The target is a glutathione-dependent formaldehyde-activating protein from Alphaproteobacteria, or possibly one domain of it: MVRKGGCQCGQIRFEIVGELGQASICHCRMCQKAYGNFFAPLVSIKAGTLKWTKAEPSRFESSNFVRRGFCEKCGTPLTYESPESTSISISAFDHPENIEPIIQYGVEARLSYLGNLKDWPEHRTSDFFEEAPYLKNMASFQHPDED

The starting binder is a nanobody of 126 residues: QVQLVESGGGPVEAGGSLRLSCAASGRISDEVIFAWFRQAPGKEREFLSVLNVDGELFSIADSVKGRFTMSRDPAKITVYLQMNGLKPEDTAVYYCAARRKKGSLGYISPGAYDDWGQGTQVTVSS

The two are predicted to dock like this:
């Protein structure tokens, strides 16, 4: 099985050939900041299964254990790396819906209001077409979810 | 247990180059990572570089970035440190180290490494 993904602009693309490792959510503050988000959704990559099919990520050393890969053109966070292993952002895959997290880490930093997510009011983008008509004509510049 | 033997040190003039070798033997699992450190007289051991488990350069210290690089012979268990543009402040004993599996200390800490070579002296004259 081949899974693909990349950054928003498409400068960085990857393929995974074979099975994925464990998918997880990390709530730690470093993950929150690196992903600009409440948490980081990550999947562990089995040795020898990852291939960068376009540019490789840029990297910064996030801690004494970890470096993090990202696209320097569009900012997409992509990898979480130690000398022993690589994990990839689930949201960078073309089909993230097929990669379900099964465990959480860093829960001491989990934002407590996330428990209320399903209770918040919900809207579709089309709910606002009368108040914000430009939404009908908005064009995405992101790379498609395919090669 | 991983046995490590460094070689290739010696005297060199400022601006010169040296290539250090580290011959590794013993039980080397696919979790083992290799690093180079150095220790100048009267100073603590300084992290220089580390390879990931696939033998690719993972990190290199800012003090030597652009001048030093680390690599591994894919056919053998030999690790290299290529040192270019050498300066008198690079004078030190250079050590190869191996970590057999991940522990509680980060890869830049000498305490994270289980096995060490005896070291090889590099002396850079001005």
């Amino acid at each position: 099985m081949v899974r693909k993904g990349g950054c928003q602009c498409g400068q960085i693309r990857f393929e995974i050939v074979g099975e994925l490792g464990q998918a997880s959510i990390c709530h730690c503050r470093m993950c929150q900041k690196a992903y600009g988000n409440f948490f980081a959704p990550l999947v562990s990559i089995k040795a020898g299964t990852l291939k960068w099919t376009k540019a490789e990520p840029s990297r910064f050393e996030s801690s004494n254990f970890v470096r993090r890969g990202f696209c320097e053109k569009c900012g997409t966070p992509l990898t979480y790396e130690s000398p022993e292993s690589t994990s990839i952002s689930i949201s960078a895959f073309d089909h993230p819906e097929n990669i379900e997290p099964i465990i959480q880490y860093g829960v001491e930093a989990r934002l407590s209001y996330l428990g209320n997510l399903k209770d918040w009011p919900e809207h579709r983008t089309s709910d606002f077409f009368e108040e914000a008509p430009y939404l009908k004509n908005m064009a995405s510049f992101q790379h498609p979810d395919e090669d | 247990q991983v046995q490590l033997v460094e070689s290739g040190g010696g005297p060199v003039e400022a601006g010169g180059s040296l290539r250090l070798s580290c011959a590794a033997s013993g039980r080397i699992s696919d979790e083992v990572i290799f690093a180079w450190f150095r220790q100048a007289p009267g100073k603590e051991r300084e992290f220089l570089s580390v390879l990931n488990v696939d033998g690719e350069l993972f990190s290199i210290a800012d003090s030597v970035k652009g001048r030093f690089t680390m690599s591994r012979d894919p056919a053998k268990i030999t690790v290299y440190l290529q040192m270019n543009g050498l300066k008198p402040e690079d004078t030190a004993v250079y050590y190869c180290a191996a970590r057999r599996k991940k522990g509680s200390l980060g890869y830049i800490s000498p305490g994270a490494y289980d096995d060490w070579g005896q070291g090889t002296q590099v002396t850079v004259s001005s």

Residues are numbered sequentially along each chain, without an antibody numbering scheme. All structures and outcomes here come from computer prediction, and none has been measured in an experiment.

The site combines strand residues of the target (Glu61, Arg67, Glu81, Ser82) with loop residues (Asn64, Phe65, Pro83, Glu84). At the start, the binder's Ile33 in CDR1 and Asn52 in CDR2 rest against Pro83. Also in CDR2, Val53 forms a backbone hydrogen bond with Pro83, Phe58 lies across Arg67 and residues 81 to 83, and Ser59 hydrogen-bonds to Glu61. From CDR3, Arg99 makes a salt bridge with Glu84, Lys102 leans on the same glutamate, and Tyr107 covers Asn64, Phe65 and Pro83.

Each round mutates the binder and is compared with the current lead, the best design so far.

## Round 1: positions 105 and 107

With phenylalanine in place of Leu105 and tryptophan in place of Tyr107, the modelled interaction gets stronger. Position 105 only grazes the target's Phe65, before and after. Trp107 keeps the tyrosine's contacts with Phe65 and Pro83 and gives up Asn64 for Glu61 and Val66. Its larger ring plausibly covers this partly hydrophobic patch better, though this round cannot separate the two mutations. Both enter the current lead.

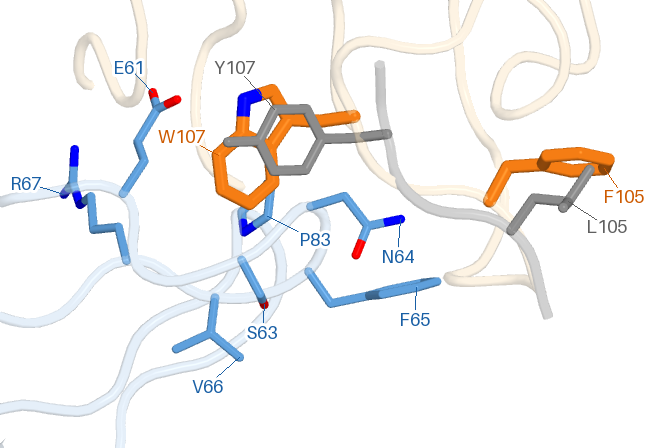
Trp107 and Phe105 near the target's Glu61, Phe65, Val66 and Pro83, with old side chains in gray, new ones in orange and target residues in blue. Throughout, dashed lines are the polar contacts of just the one model drawn; a bond that most other predictions lack is treated as absent in the text.

## Round 2: positions 53, 58 and 99

Isoleucine in place of Val53, tyrosine in place of Phe58 and lysine in place of Arg99 make the modelled interaction much weaker. Each substitution looks conservative, but together they disturb the residues holding the target's Arg67, Pro83 and Glu84. The variant cannot be placed reliably, so no single mutation can be blamed, and all are dropped.

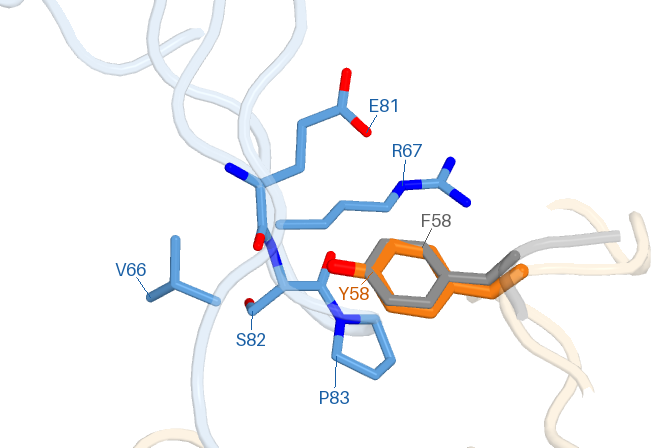
Tyrosine in place of Phe58, beside the target's Arg67, Glu81, Ser82 and Pro83.

## Round 3: positions 33, 58 and 103

This round puts phenylalanine in place of Ile33, leucine in place of Phe58 and alanine in place of Gly103, and the modelled interaction weakens sharply. In the current lead, Ile33 sits against the target's Pro83 and Glu84, while Gly103 just brushes Phe65. Added bulk at 33 or the missing ring at 58 could spoil the fit, but there is no dependable pose to check. None is kept.

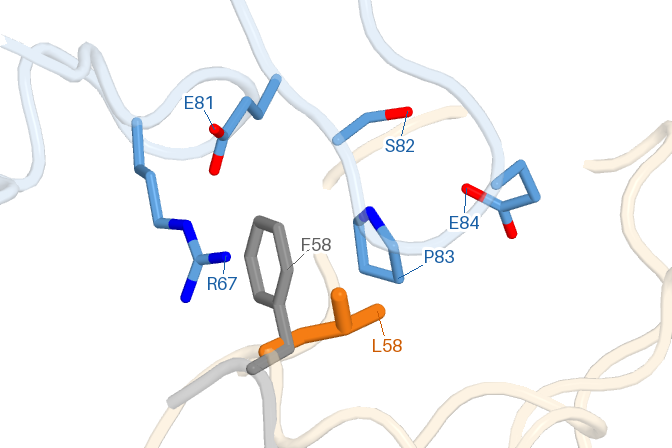
Leucine in place of Phe58, overlaid on the earlier design's pose near the target's Arg67 and residues 81 to 84.

## Round 4: position 52

Leucine in place of Asn52 is enough to make the modelled interaction far weaker. The asparagine rests on the target's Pro83, so a hydrophobic replacement might seem suitable, yet the variant finds no convincing position. Perhaps asparagine's flat, polar amide fits the space or supports CDR2 in a way leucine cannot. Asn52 stays.

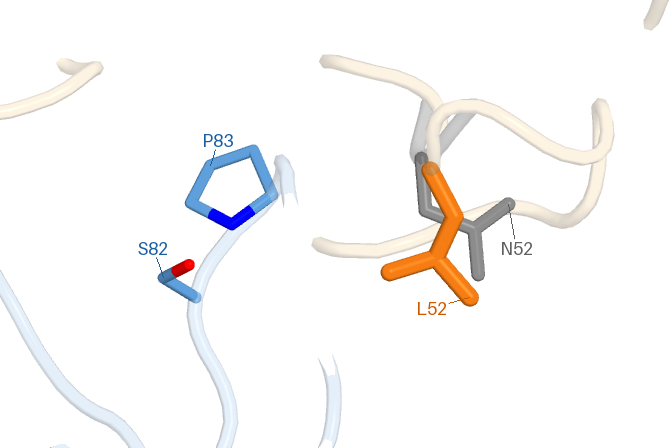
Leucine in place of Asn52, next to the target's Ser82 and Pro83.

## Round 5: position 53

With aspartate in place of Val53, the modelled interaction gets weaker. The backbone hydrogen bond to the target's Pro83 survives, as does the contact with Glu84, where the binder's Lys101 takes over from Lys102. The likely cost is electrostatic, since a negative side chain now lies against a negative glutamate. The current lead keeps valine.

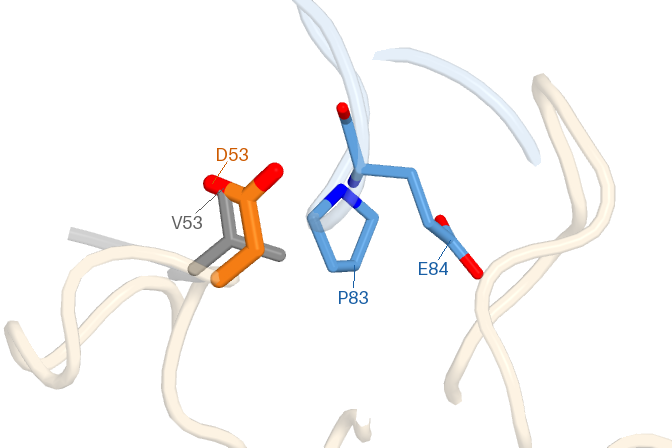
Aspartate in place of Val53, beside the target's Pro83 and Glu84.

## Round 6: positions 58, 59 and 107

Histidine in place of both Phe58 and Ser59, with glutamine in place of Trp107, leaves the modelled interaction much weaker. Two broad aromatic surfaces become smaller and more polar, and the hydroxyl that bonds to the target's Glu61 disappears. Any of these could matter, and the predicted complex is too uncertain to say which. The variant is discarded.

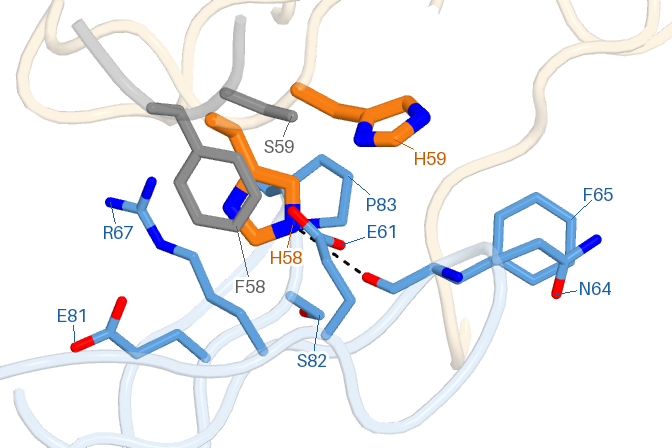
Histidines in place of Phe58 and Ser59, near the target's Glu61, Arg67 and Pro83.

## Round 7: position 108

Proline in place of Ile108 makes the modelled interaction stronger. The isoleucine hardly reaches the target's Glu61, whereas the proline settles against Asn64, and the neighbouring Trp107 gains a backbone hydrogen bond with that asparagine. Proline restricts the backbone, so it may hold CDR3 in a shape suited to this bond. Although Ile33 loses touch with Glu84, Pro108 joins the current lead.

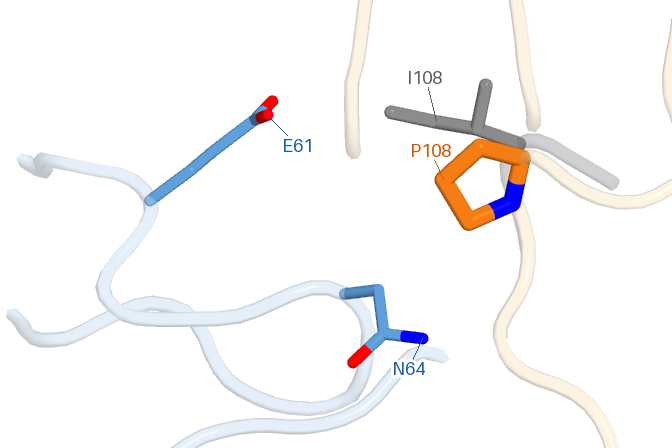
Proline in place of Ile108, with the target's Glu61 and Asn64.

## Round 8: positions 58, 106 and 108

Given tyrosine in place of Phe58, proline in place of Gly106 and leucine in place of Pro108, the modelled interaction becomes far weaker. Tyr58 retains the old packing and adds hydrogen bonds to the backbone of the target's Arg67 and Glu81, and Pro106 sits closer against Asn64 and Phe65. However, Leu108 makes no lasting contact, and Trp107 loses its bond to Asn64. A change in CDR3 shape may outweigh the gains, though tyrosine could carry its own cost. New hydrogen bonds do not guarantee a better design, and nothing is carried forward.

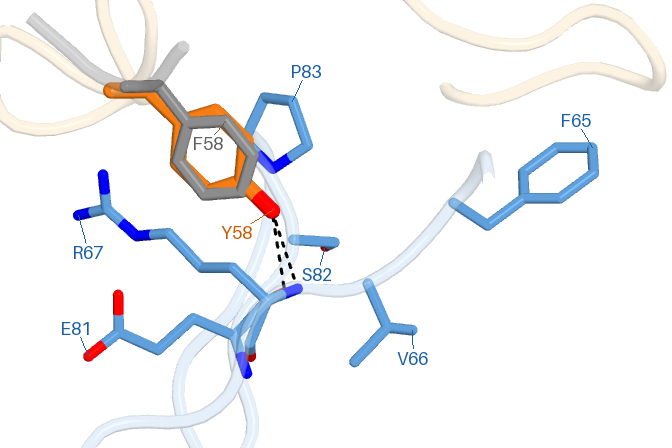
Tyrosine in place of Phe58, among the target's Val66, Arg67, Glu81 and Pro83.

## Round 9: position 105

Restoring leucine in place of Phe105 leaves the modelled interaction essentially unchanged. Either side chain only skims the target's Phe65. This suggests that Trp107 supplied the gain in round 1, although the test comes after Pro108 has been added. The current lead retains Phe105.

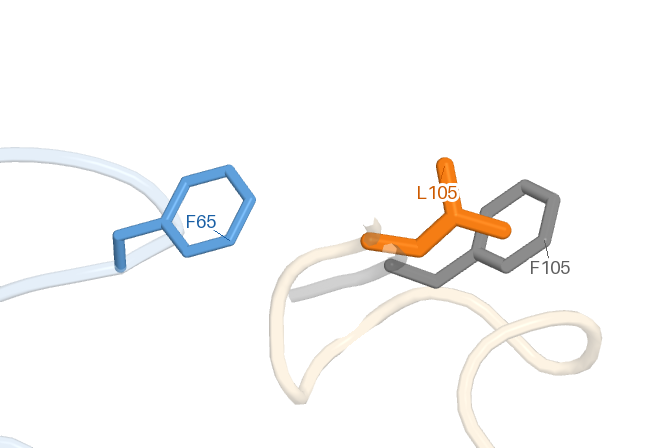
Leucine in place of Phe105, near the target's Phe65.

## Round 10: position 58

With leucine in place of Phe58 as the only mutation, the modelled interaction gets much weaker. Leucine preserves the backbone hydrogen bond to the target's Arg67 and still meets Arg67, Ser82 and Pro83, but it no longer reaches Glu81. Hydrophobicity alone seems insufficient here, and the length and flat face of the ring probably matter. This mutation could also account for round 3. Phe58 stays.

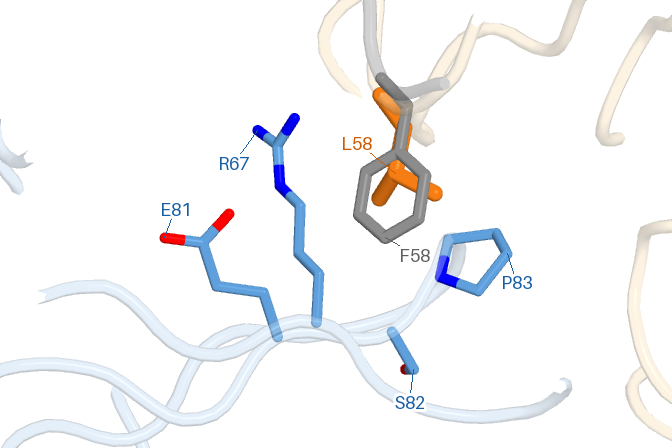
Leucine in place of Phe58, against the target's Arg67, Glu81, Ser82 and Pro83.

## Round 11: positions 33, 34 and 54

Valine in place of Ile33, tyrosine in place of Phe34 and glutamate in place of Asp54 together strengthen the modelled interaction. Val33 touches the target's Glu84 as well as Pro83, and the longer Glu54 just reaches Gly48. Position 34 has no lasting target contact with either ring. These small shifts do not clearly explain the gain, and no mutation is tested alone. All three pass into the current lead.

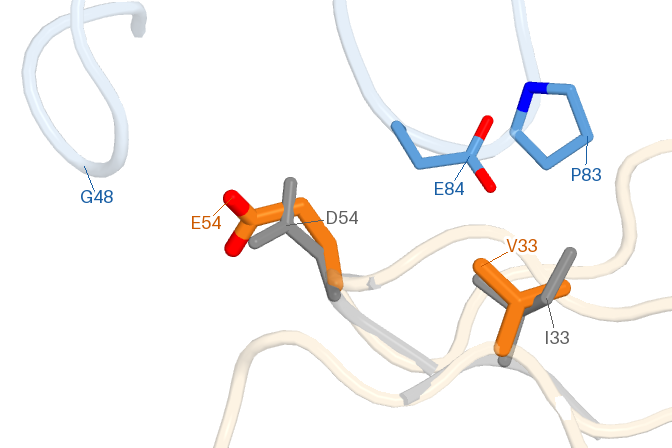
Valine in place of Ile33 and glutamate in place of Asp54, with the target's Gly48, Pro83 and Glu84.

## Round 12: positions 59 and 106

With arginine in place of Ser59 and valine in place of Gly106, the modelled interaction weakens greatly. Arginine could in principle pair with the target's Glu61, but it may be too long for a gap that serine already spans. Valine adds bulk and restricts the backbone where glycine skirts Asn64 and Phe65. With no trustworthy pose, both ideas remain guesses, and both mutations are dropped.

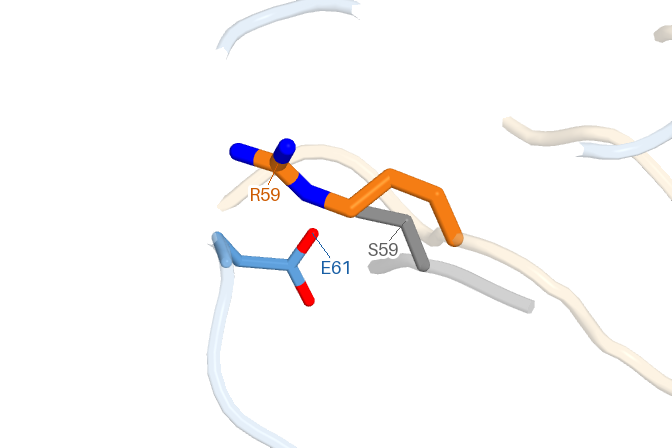
Arginine in place of Ser59, near the target's Glu61.

## Round 13: positions 59 and 108

Leucine in place of Ser59 and glycine in place of Pro108 produce a far weaker modelled interaction. Leu59 still touches the target's Glu61 but cannot hydrogen-bond to it, and Gly108 gives up the contact with Asn64. The lost bond and a more flexible CDR3 may both contribute. The current lead stands.

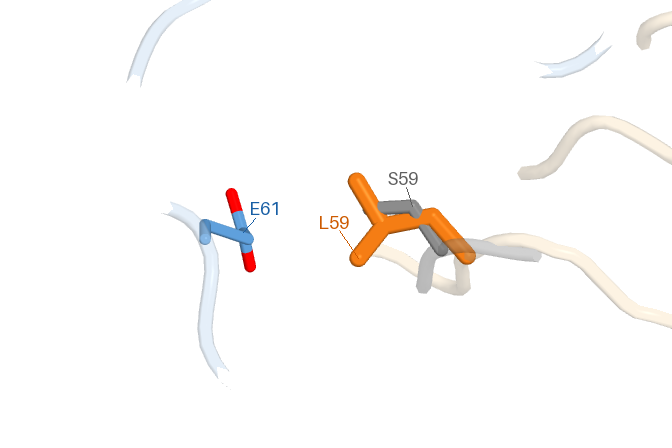
Leucine in place of Ser59, beside the target's Glu61.

## Round 14: positions 52, 58 and 108

When the binder takes threonine in place of Asn52, proline in place of Phe58 and tryptophan in place of Pro108, the modelled interaction is much weaker. The mutations alter residues resting on the target's Pro83, Arg67 and Asn64, and proline at 58 both removes the aromatic ring and constrains the backbone. No reliable arrangement emerges, and the variant is set aside.

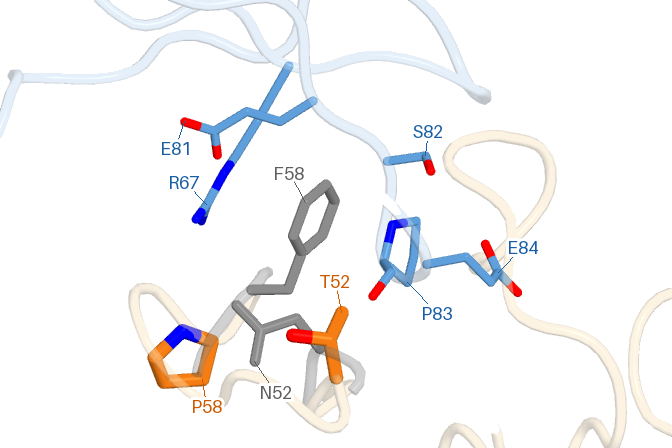
Proline in place of Phe58 and threonine in place of Asn52, overlaid on the earlier design's pose by the target's Arg67 and residues 81 to 84.

## Round 15: positions 33, 58 and 59

Lysine in place of Val33, leucine in place of Phe58 and glycine in place of Ser59 weaken the modelled interaction severely. Lysine might complement the target's Glu84, but it arrives alongside a leucine already shown to be costly and a glycine with no hydroxyl for Glu61. The pose is too doubtful to reveal the lysine's own effect. None is retained.

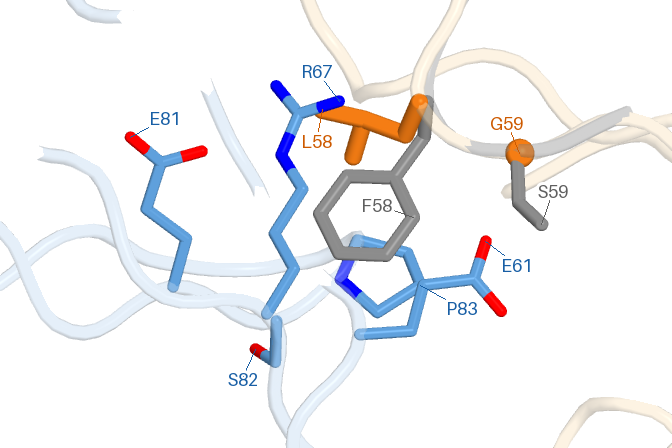
Leucine in place of Phe58 and glycine in place of Ser59, overlaid on the earlier design's pose near the target's Glu61, Arg67 and Pro83.

## Round 16: positions 59, 103 and 104

With valine in place of Ser59, alanine in place of Gly103 and phenylalanine in place of Ser104, the modelled interaction gets far weaker. Positions 103 and 104 still only brush the target's Phe65, so their extra bulk adds no real packing. Val59 meets Glu61 without a hydrogen bond, and the binder's Lys102 leaves Glu84. The missing hydroxyl is a reasonable suspect, though it is not isolated. These mutations are dropped.

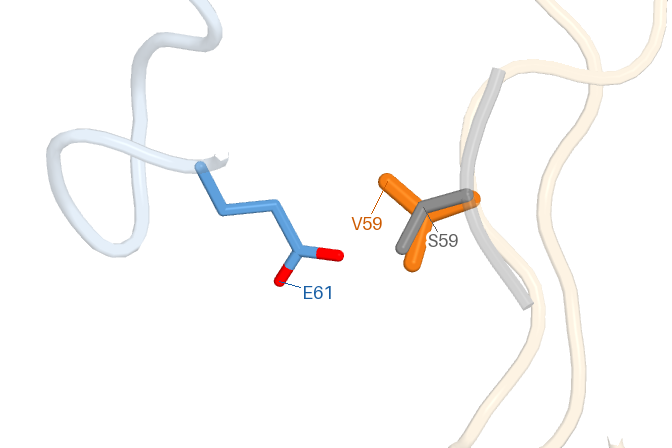
Valine in place of Ser59, beside the target's Glu61.

## What this target wants

The best design comes from round 11 and carries Val33, Tyr34, Glu54, Phe105, Trp107 and Pro108. Its modelled interaction is far stronger than that of the starting nanobody, and its interface is predicted with confidence.

Final sequence: QVQLVESGGGPVEAGGSLRLSCAASGRISDEVVYAWFRQAPGKEREFLSVLNVEGELFSIADSVKGRFTMSRDPAKITVYLQMNGLKPEDTAVYYCAARRKKGSFGWPSPGAYDDWGQGTQVTVSS

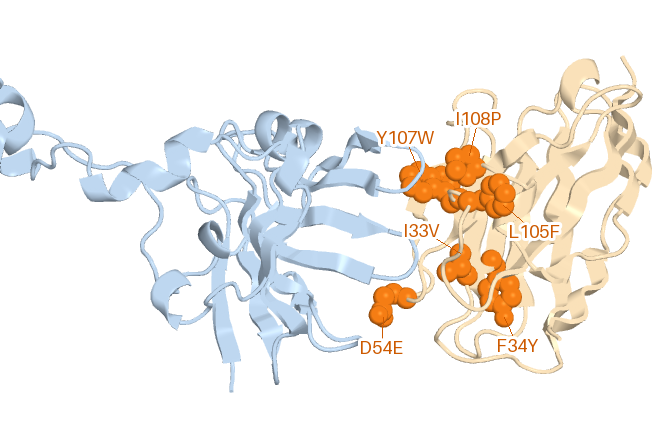
The final complex, with the target in pale blue, the binder in pale orange and side chains that differ from the start as orange spheres.

The predictions favor a binder that surrounds the target's Pro83. Phenylalanine at 58 spans Arg67 and residues 81 to 83, while compact Val33, Asn52 and Val53 sit close by, with Val53 bonding through its backbone. In CDR3, they favor a large aromatic, tryptophan, at 107 over Phe65, Val66 and Pro83, followed by proline at 108 against Asn64. Position 105 accepts either leucine or phenylalanine.

The target's acidic residues appear to need polar or positive partners: a small hydrogen-bond donor, Ser59, for Glu61, and Arg99 and Lys102 for Glu84. Neither 59 nor 99 is changed alone, so this evidence is less direct, although every variant replacing Ser59 fares much worse.

The clearest things to avoid are leucine at 52 or 58 and a negative charge at 53. The binder's Glu56 also lies close to the target's own Glu56, a possible repulsion that remains untested.